Engineering an antibody Fv against a bacterial P-II family nitrogen regulator

The target was a bacterial P-II family nitrogen regulator: MKKIEAIVKPSKLEAIKEALVLAEIPCMTISAVKGAGLQRGFTEVYRGTERKLNLLNKVKIECVVSDDNLEKAIDIIVNNAHTGEIGDGKIFVYDVADAIRIRTKERGPQAIR

The starting antibody Fv, numbered sequentially along each chain, was: VH: QVQLQESGPGLVKPSQTLSLTCSFSGFSLALGSYDVGWIRQPSGKGLEWLAHIYSNDEKEYNPSLKSRLTISKDTSKNQVSLKITSVTAADTAVYFCARNVGFGFNYHSWGQGTLVTVSS VL: DIQMTQSTSSLSASVGDRVTITCRASQSISQKLNWYQQKPGKAVKLLIYWADVLQSGVPSRFSGSGSGTDYTLTISSLQQEDFATYFCQQTNSLPVTFGQGTKLEIK

Predicted starting complex, target first:
């Protein structure tokens, strides 16, 4: 099991959500976040000269997927989030040691279905 | 919106080099971070994948044609080119360029195609 | 090379019909299969990638399924604009290869 954490432009959320649902990967948690990175107007501190740090609105999409669905889920997110410009975001992938469905106490892959 | 337009000679004589260009619209500066492929279709036949150039300038060629193919990009002109050396009648086809956005070889946007006829 | 076979070269159907087009790979391609629509004088359109993922902007009447070597494209209620040639494509191994196409015609 892997956890996908995708940081994307807010305008791309609906397309990503629709594509994941159609691919039967519907379980996700979505949060509004602020991200810093190399953006227009962003500058790095240089010896005695301050740089501006600009926080931009982003959306964080989190989902836990089976190992078999990982490559597919990543490709869906990239296909729907990509513009080719700075600020498209990033995907982080984490190992998930266990998942537990609170209602049934099911463990492992059965708990994320 | 990114649009693709193929440009080619229309008619080429056998043994010559066929040169094709794919031009992108929507940006005047660069190709961006997407891959470009070339696919051809002989009349009444199926599609044949020719070549693919990655955003990082790496290249893949159809092994059956590799010795005759060269794919390249010119970011200053916002163009991708394909050359096919030593053409024969078998190279008569409609030639398409296509853009990939994700990983792999999913061609999301295609040009309209340009017909190239190899005839003496 | 992985050969892609569409056993039906031409299929006749009426508006409103449910249509299924099949594609077979010469070896397992692990769902790395796309479906394309081609109409004369128009740009080729990607319909489905990863065997069953609908491309953005494609109507929901299109669906894909399959695994291993056997894949299908289904149109649940055929519309007049759906008469076209349909190609499958494997992306599992280079060279990338296409099926020979299935032409969907008005009955």
């Amino acid at each position: 099991m892997k956890k996908i954490e995708a940081i994307v432009k807010p305008s791309k959320l609906e397309a990503i959500k629709e594509a994941l649902v159609l691919a039967e990967i519907p379980c996700m948690t979505i949060s509004a976040v602020k991200g810093a990175g190399l953006q227009r107007g962003f500058t790095e501190v240089y010896r005695g000269t301050e740089r501006k740090l600009n926080l931009l609105n982003k959306v964080k999409i989190e989902c836990v997927v089976s190992d078999d669905n990982l490559e597919k889920a990543i490709d869906i997110i990239v296909n729907n989030a990509h513009t080719g410009e700075i600020g498209d975001g990033k995907i982080f992938v984490y190992d998930v040691a266990d998942a537990i469905r609170i209602r049934t106490k099911e463990r492992g892959p059965q708990a994320i279905r | 919106q990114v649009q693709l337009q193929e440009s080619g000679p229309g008619l080429v004589k056998p043994s010559q080099t066929l040169s094709l260009t794919c031009s992108f619209s929507g940006f005047s500066l660069a190709l961006g971070s997407y891959d470009v492929g070339w696919i051809r279709q002989p009349s009444g036949k199926g599609l044949e994948w020719l070549a693919h150039i990655y955003s990082n300038d790496e290249k893949e060629y159809n092994p059956s044609l590799k010795s005759r193919l060269t794919i390249s990009k010119d970011t200053s002109k916002n163009q991708v080119s394909l050359k096919i050396t030593s053409v024969t009648a078998a190279d008569t086809a409609v030639y398409f360029c296509a853009r990939n956005v994700g990983f792999g070889f999913n061609y999301h946007s295609w040009g309209q195609g340009t017909l190239v006829t190899v005839s003496s | 090379d992985i050969q892609m076979t569409q056993s039906t070269s031409s299929l006749s159907a009426s508006v409103g019909d449910r249509v299924t087009i099949t594609c077979r790979a010469s070896q397992s391609i692990s769902q790395k299969l796309n479906w394309y629509q081609q109409k004369p004088g128009k740009a080729v359109k990607l319909l489905i990638y990863w065997a069953d993922v609908l491309q953005s902007g494609v109507p929901s009447r299109f669906s894909g399924s399959g695994s291993g070597t056997d894949y299908t494209l289904t149109i649940s209620s055929l519309q007049q604009e759906d008469f076209a040639t349909y190609f499958c494509q494997q992306t599992n191994s280079l060279p990338v290869t296409f099926g020979q196409g299935t032409k969907l015609e008005i009955k």

All structures and binding effects described here were predicted by computation, and none was measured in a laboratory.

The first variant carried heavy Ser33Gly, in CDR-H1, where the serine had made a backbone hydrogen bond to target His82. The Ser33Gly form was predicted to grip the target more tightly than the starting design, and it became the current lead. The glycine itself only grazed the histidine, but heavy Gly32 now made backbone hydrogen bonds to target His82 and Gly84, and heavy Leu31 settled against target Gly84. Glycine allows backbone conformations that other residues resist, so it probably let the loop bring these neighbours into place.

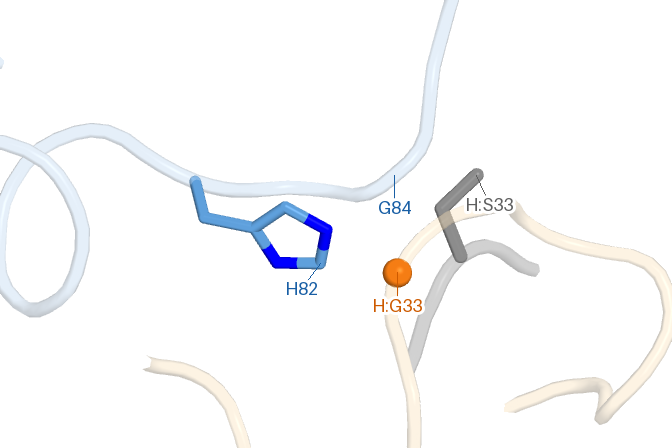
Heavy Ser33Gly is shown beside target His82 and Gly84, with the old side chain in gray, the new residue in orange and the target's residues in blue. Dashes in these pictures mark polar contacts in a single prediction; a bond that most other predictions lack is treated as absent in the text.

Heavy Gly102Gln added a side chain in CDR-H3, where the glycine had lain in faint contact with target Asp75, Val78 and Asn79. In this variant, interaction with the target was predicted to be disfavoured relative to the current lead, and the edit was dropped. The glutamine rested against target Asn79, and light Tyr49 gained a hydrogen bond to the same residue, but heavy Phe103 lost its backbone hydrogen bond to target Asp75. Making room for a side chain seemed to have displaced the adjoining backbone.

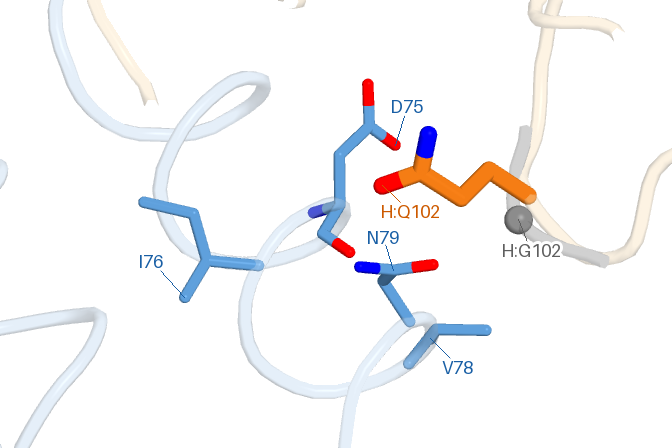
Heavy Gly102Gln is shown with target Asp75, Ile76, Val78 and Asn79.

Heavy Gly33Asp replaced the newly installed glycine, which only brushed target His82. With this edit, the complex was predicted to form far less readily, so the glycine stayed. The aspartate made no better contact, heavy Gly32 lost its hydrogen bond to target His82, and heavy Leu31 and Tyr34 came away from target Gly84 and Thr83, respectively. Since serine and aspartate both fared worse than glycine, the position probably mattered for the shape it allowed the loop to take.

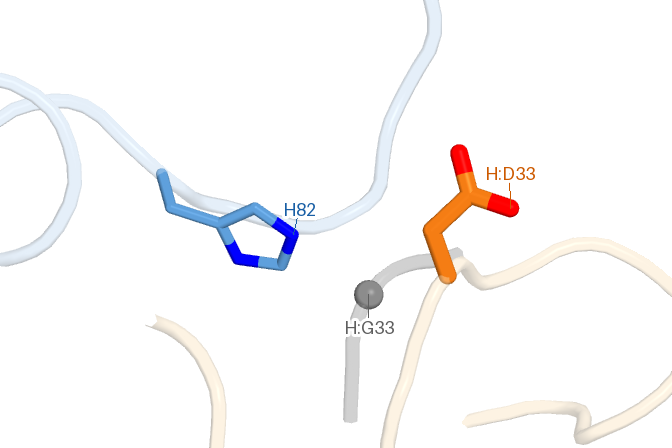
Heavy Gly33Asp is shown next to target His82.

Light Tyr49Trp enlarged a framework residue that had leaned on target Asn79. The edit left predicted affinity about where it was and was not carried forward. The tryptophan spread across target Asp75, Ile76 and Asn79, and light Val53 reached target Ala23, but light Trp50 no longer packed against target Asp75. The larger ring may simply have gained contact at its neighbour's expense.

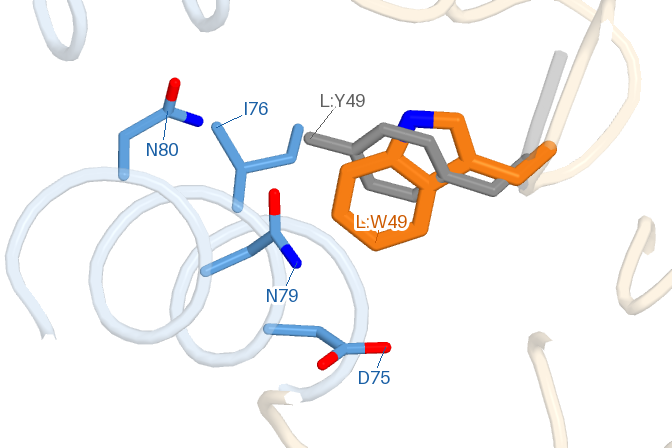
Light Tyr49Trp is shown with target Asp75, Ile76, Asn79 and Asn80.

Light Trp50Tyr altered that neighbour in CDR-L2. The tryptophan had lain across target Glu71, Lys72 and Asp75 and formed a hydrogen bond with the aspartate. What the edit did to predicted binding was weaken it greatly, and the current lead stood. The variant had no reliably modelled position on the target, so its contacts could not be read. Tyrosine is also aromatic and can donate a hydrogen bond, but its smaller ring and differently placed donor probably could not do both jobs here.

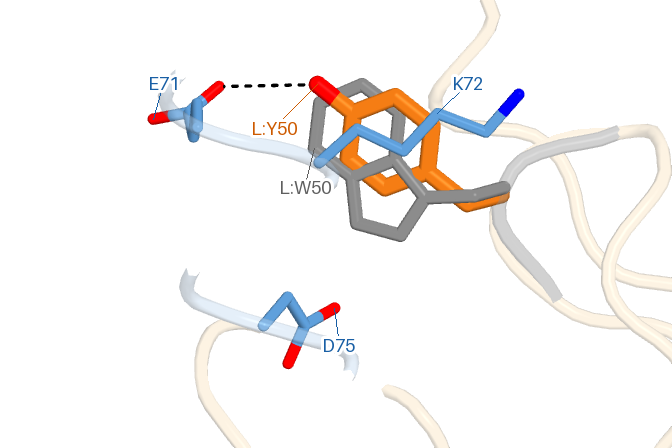
Light Trp50Tyr is shown with target Glu71, Lys72 and Asp75.

Heavy Phe103His changed a CDR-H3 residue that had packed against target Ile74, Asp75 and Val78 while making a backbone hydrogen bond to the aspartate. The Phe103His form was predicted to hold the target less tightly and was set aside. The histidine hydrogen-bonded to target Asp75 and packed against it and target Val78, but no longer against target Ile74. Light Tyr49 and Gln55 gained hydrogen bonds to target Asn79, and the tyrosine also met target Ile76, while heavy Tyr34 lost its packing with target Thr83. A polar ring was probably a poor match for this largely hydrophobic patch, despite the hydrogen bonds added elsewhere.

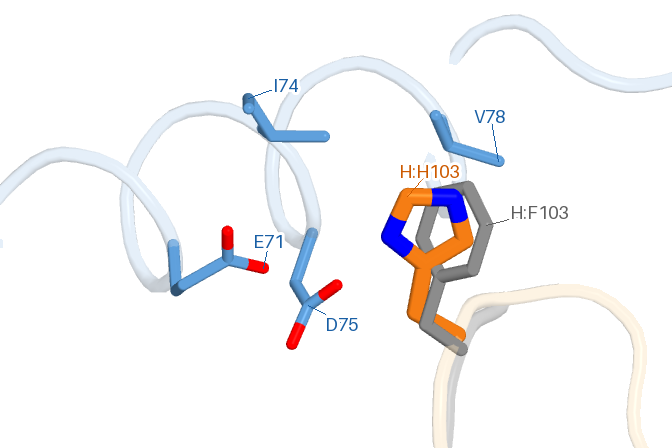
Heavy Phe103His is shown with target Glu71, Ile74, Asp75 and Val78.

The next variant combined heavy Gly102Pro with heavy Phe103Tyr. The glycine had skimmed target Asp75, Val78 and Asn79, and the phenylalanine had covered target Ile74, Asp75 and Val78. Under these edits, interaction was predicted to be strongly disfavoured, and neither was kept. No dependable model of the complex emerged. Proline restricts the backbone and tyrosine adds a polar hydroxyl, so either could have disturbed the fit, but their effects could not be separated.

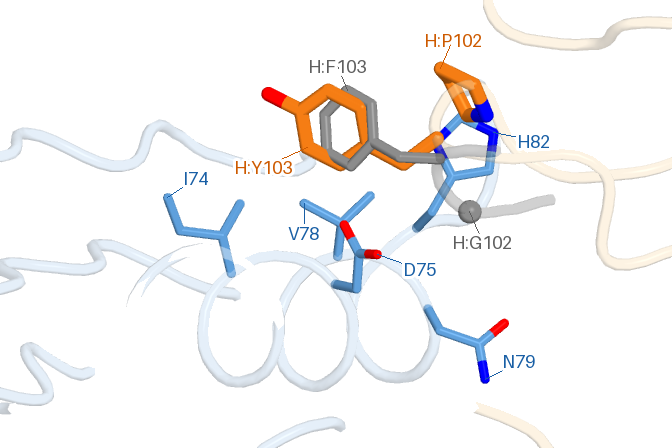
Heavy Gly102Pro and Phe103Tyr are shown with target Ile74, Asp75, Val78, Asn79 and His82.

Light Trp50Asn put a small amide in place of the ring that spanned target Glu71, Lys72 and Asp75. With this edit, the complex was expected to form far less readily, and the tryptophan was retained. The placement of the antibody was too uncertain to assign contacts. Asparagine can donate a hydrogen bond, but it presumably lacked the reach and broad surface of the indole ring.

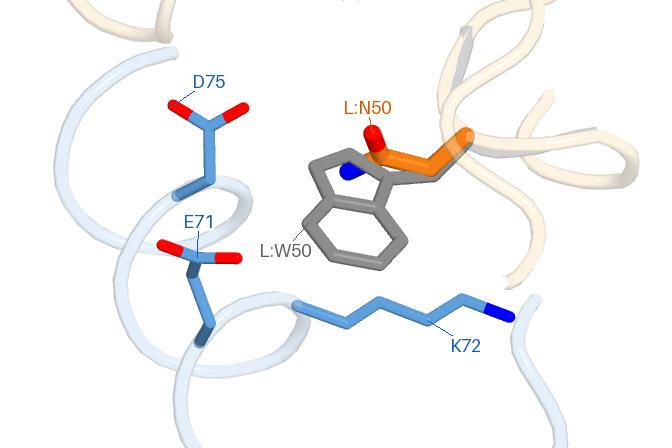
Light Trp50Asn is shown laid onto the current lead's pose, with target Glu71, Lys72 and Asp75.

Light Trp50Asp introduced a negative charge facing the same target residues. The edit sharply weakened predicted affinity and was rejected. Again, no trustworthy arrangement of the complex was obtained. An aspartate might in principle pair with target Lys72, but it would also lie near the acidic target Glu71 and Asp75. Repulsion may have contributed, although the result with neutral asparagine suggested that losing the indole was damaging enough.

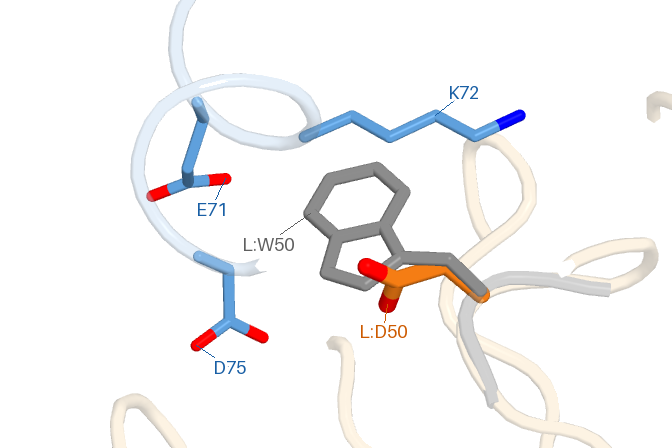
Light Trp50Asp is shown superimposed on the current lead's pose, with target Glu71, Lys72 and Asp75.

Heavy Gly102Leu placed a hydrophobic side chain where the glycine had scarcely met target Asp75, Val78 and Asn79. Its predicted effect on binding was to weaken it, so the current lead was unchanged. The leucine packed against those residues, and light Tyr49 and Gln55 gained hydrogen bonds to target Asn79. However, heavy Phe103 lost both its backbone hydrogen bond and its packing with target Asp75. Glutamine had cost the same bond, which suggested that the difficulty at heavy position 102 was bulk, whether polar or nonpolar.

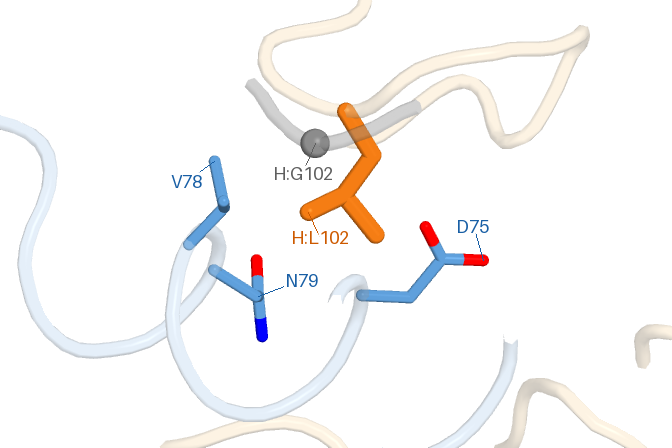
Heavy Gly102Leu is shown with target Asp75, Val78 and Asn79.

Light Trp50His substituted another nitrogen-containing ring for the indole that lay over target Glu71, Lys72 and Asp75. The Trp50His form was predicted to grip the target far less tightly and was discarded. Its binding geometry could not be modelled with confidence. Histidine offers a ring NH, as tryptophan does, but much less surface. Taken with tyrosine, asparagine and aspartate, it implied that the site depended on a large, flat ring with a suitably placed donor.

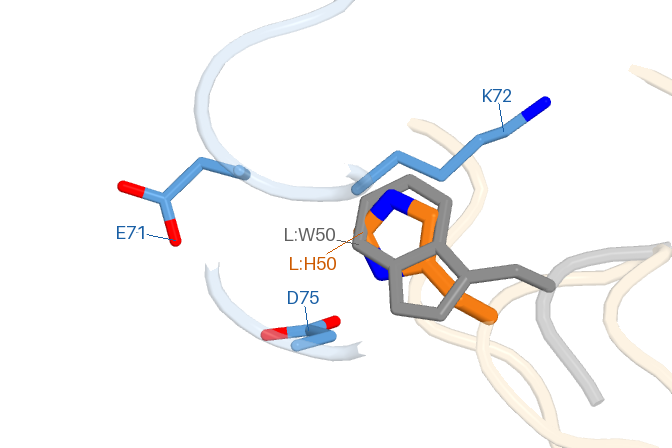
Light Trp50His is shown with target Glu71, Lys72 and Asp75.

Heavy Phe103Leu exchanged the aromatic ring against target Ile74, Asp75 and Val78 for a branched aliphatic side chain. In this variant, interaction was predicted to be favoured, and the edit joined heavy Ser33Gly in the current lead. The leucine gave up target Ile74 but kept the backbone hydrogen bond to target Asp75 and the packing with target Asp75 and Val78. Light Tyr49 also gained contact with target Ile76. Set beside the histidine result, this suggested that nonpolar character mattered more than aromaticity, and that leucine fitted the helix more comfortably.

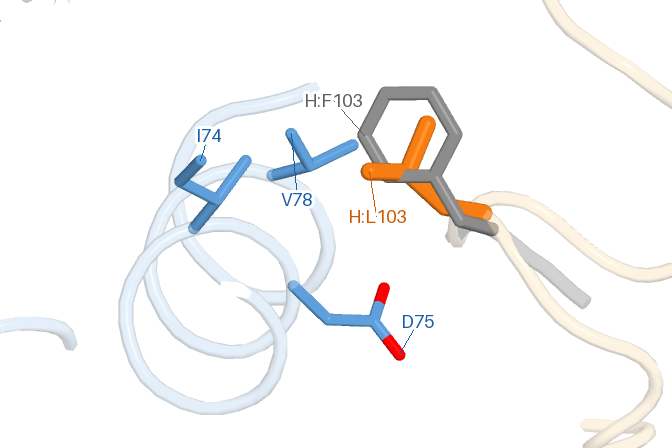
Heavy Phe103Leu is shown with target Ile74, Asp75 and Val78.

Heavy Gly102Leu was then paired with heavy Leu103Val. The glycine had only grazed target Asp75, Val78 and Asn79, while heavy Leu103 had engaged target Asp75 and Val78. With both edits, the complex was predicted to form far less readily, and neither was adopted. There was no reliable structure to inspect. Leucine at heavy position 102 had already been unfavourable alone, and the shorter, beta-branched valine may have compounded the problem, but its effect was not isolated.

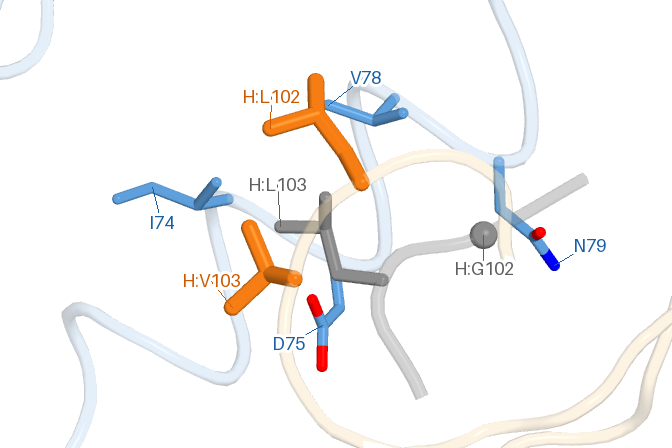
Heavy Gly102Leu and Leu103Val are shown with target Ile74, Asp75, Val78 and Asn79.

Heavy Leu31Thr changed a CDR-H1 residue that had rested on target Gly84 and Glu85. The edit improved predicted affinity and was taken into the current lead. The threonine made only glancing contact with target Gly84, and heavy Gly32 lost its backbone hydrogen bond to that residue. These losses did not explain the improvement, although a small polar residue may have been better suited to the edge of the interface.

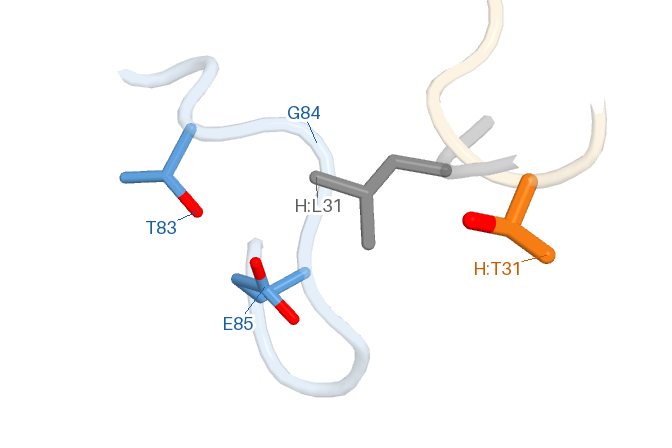
Heavy Leu31Thr is shown with target Thr83, Gly84 and Glu85.

Heavy Tyr34Leu, in the same loop, replaced a residue that had packed against target His82 and Gly84 and hydrogen-bonded to the backbone of target Thr83. What this edit did to predicted binding was weaken it, and the tyrosine stayed. The leucine found no lasting contact with the target, and heavy Leu103 lost its packing with target Asp75, although heavy Phe27 reached target Gly84. Being shorter and without a hydroxyl, leucine probably could not bridge the gap to the target's loop.

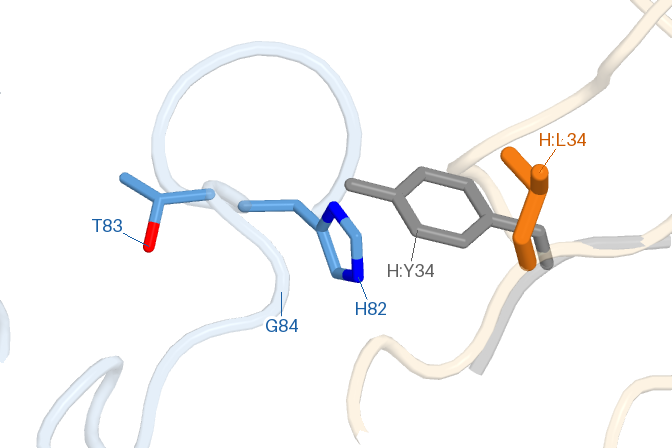
Heavy Tyr34Leu is shown with target His82, Thr83 and Gly84.

Heavy His108Gln, in CDR-H3, was combined with light Asp52Arg, in CDR-L2. The histidine had hydrogen-bonded to target Asn79, and the aspartate had formed a salt bridge with target Lys72. This form was predicted to grip the target more tightly and became the current lead. The glutamine preserved the hydrogen bond, while the arginine took a different partner, lying against target Glu24 and forming a salt bridge with it. Its length probably made the charge reversal workable by putting an acidic residue within reach, but neither edit could be credited alone.

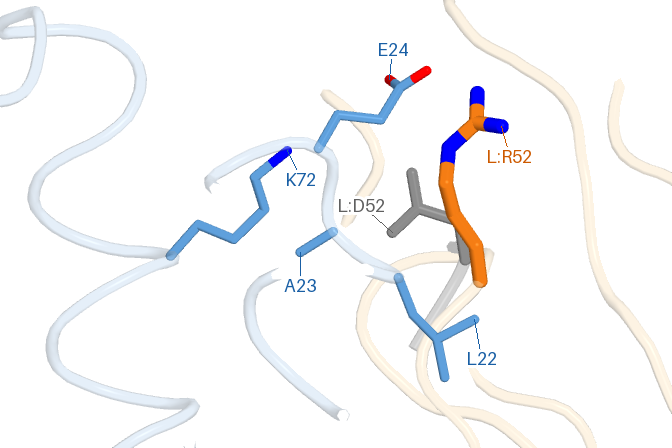
Light Asp52Arg is shown with target Leu22, Ala23, Glu24 and Lys72.

That variant was the best design overall and was predicted to bind far better than the starting design. It carried heavy Leu31Thr, Ser33Gly, Phe103Leu and His108Gln together with light Asp52Arg: VH: QVQLQESGPGLVKPSQTLSLTCSFSGFSLATGGYDVGWIRQPSGKGLEWLAHIYSNDEKEYNPSLKSRLTISKDTSKNQVSLKITSVTAADTAVYFCARNVGLGFNYQSWGQGTLVTVSS VL: DIQMTQSTSSLSASVGDRVTITCRASQSISQKLNWYQQKPGKAVKLLIYWARVLQSGVPSRFSGSGSGTDYTLTISSLQQEDFATYFCQQTNSLPVTFGQGTKLEIK

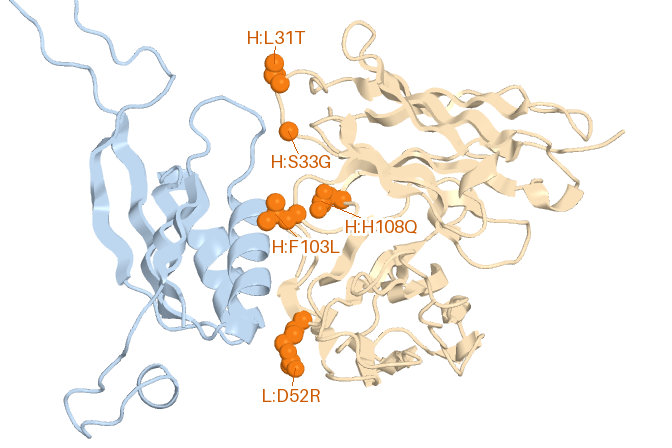
The whole final complex is shown with the target in pale blue, the binder in pale orange and the side chains that differ from the start as orange spheres.

The predictions favoured a binder that covered the target helix from Glu71 to Asn80 and held the loop after it. On the helix, they called for tryptophan at light position 50, over target Glu71, Lys72 and Asp75, and a nonpolar residue at heavy position 103, with leucine the best tried, keeping its backbone hydrogen bond to target Asp75. At the loop around target His82, they favoured tyrosine at heavy position 34, supported by glycine at heavy 33 and threonine at heavy 31. The best model also paired light Lys32 and Arg52 with target Glu71 and Glu24, respectively, and offered the amides of heavy Asn106 and Gln108 to target Asn79, although none of these was tested alone. The changes to avoid were smaller residues at light 50, a polar ring at heavy 103, leucine at heavy 34, and side chains on the glycines at heavy 33 and 102, where added bulk tended to cost a neighbour its backbone hydrogen bond.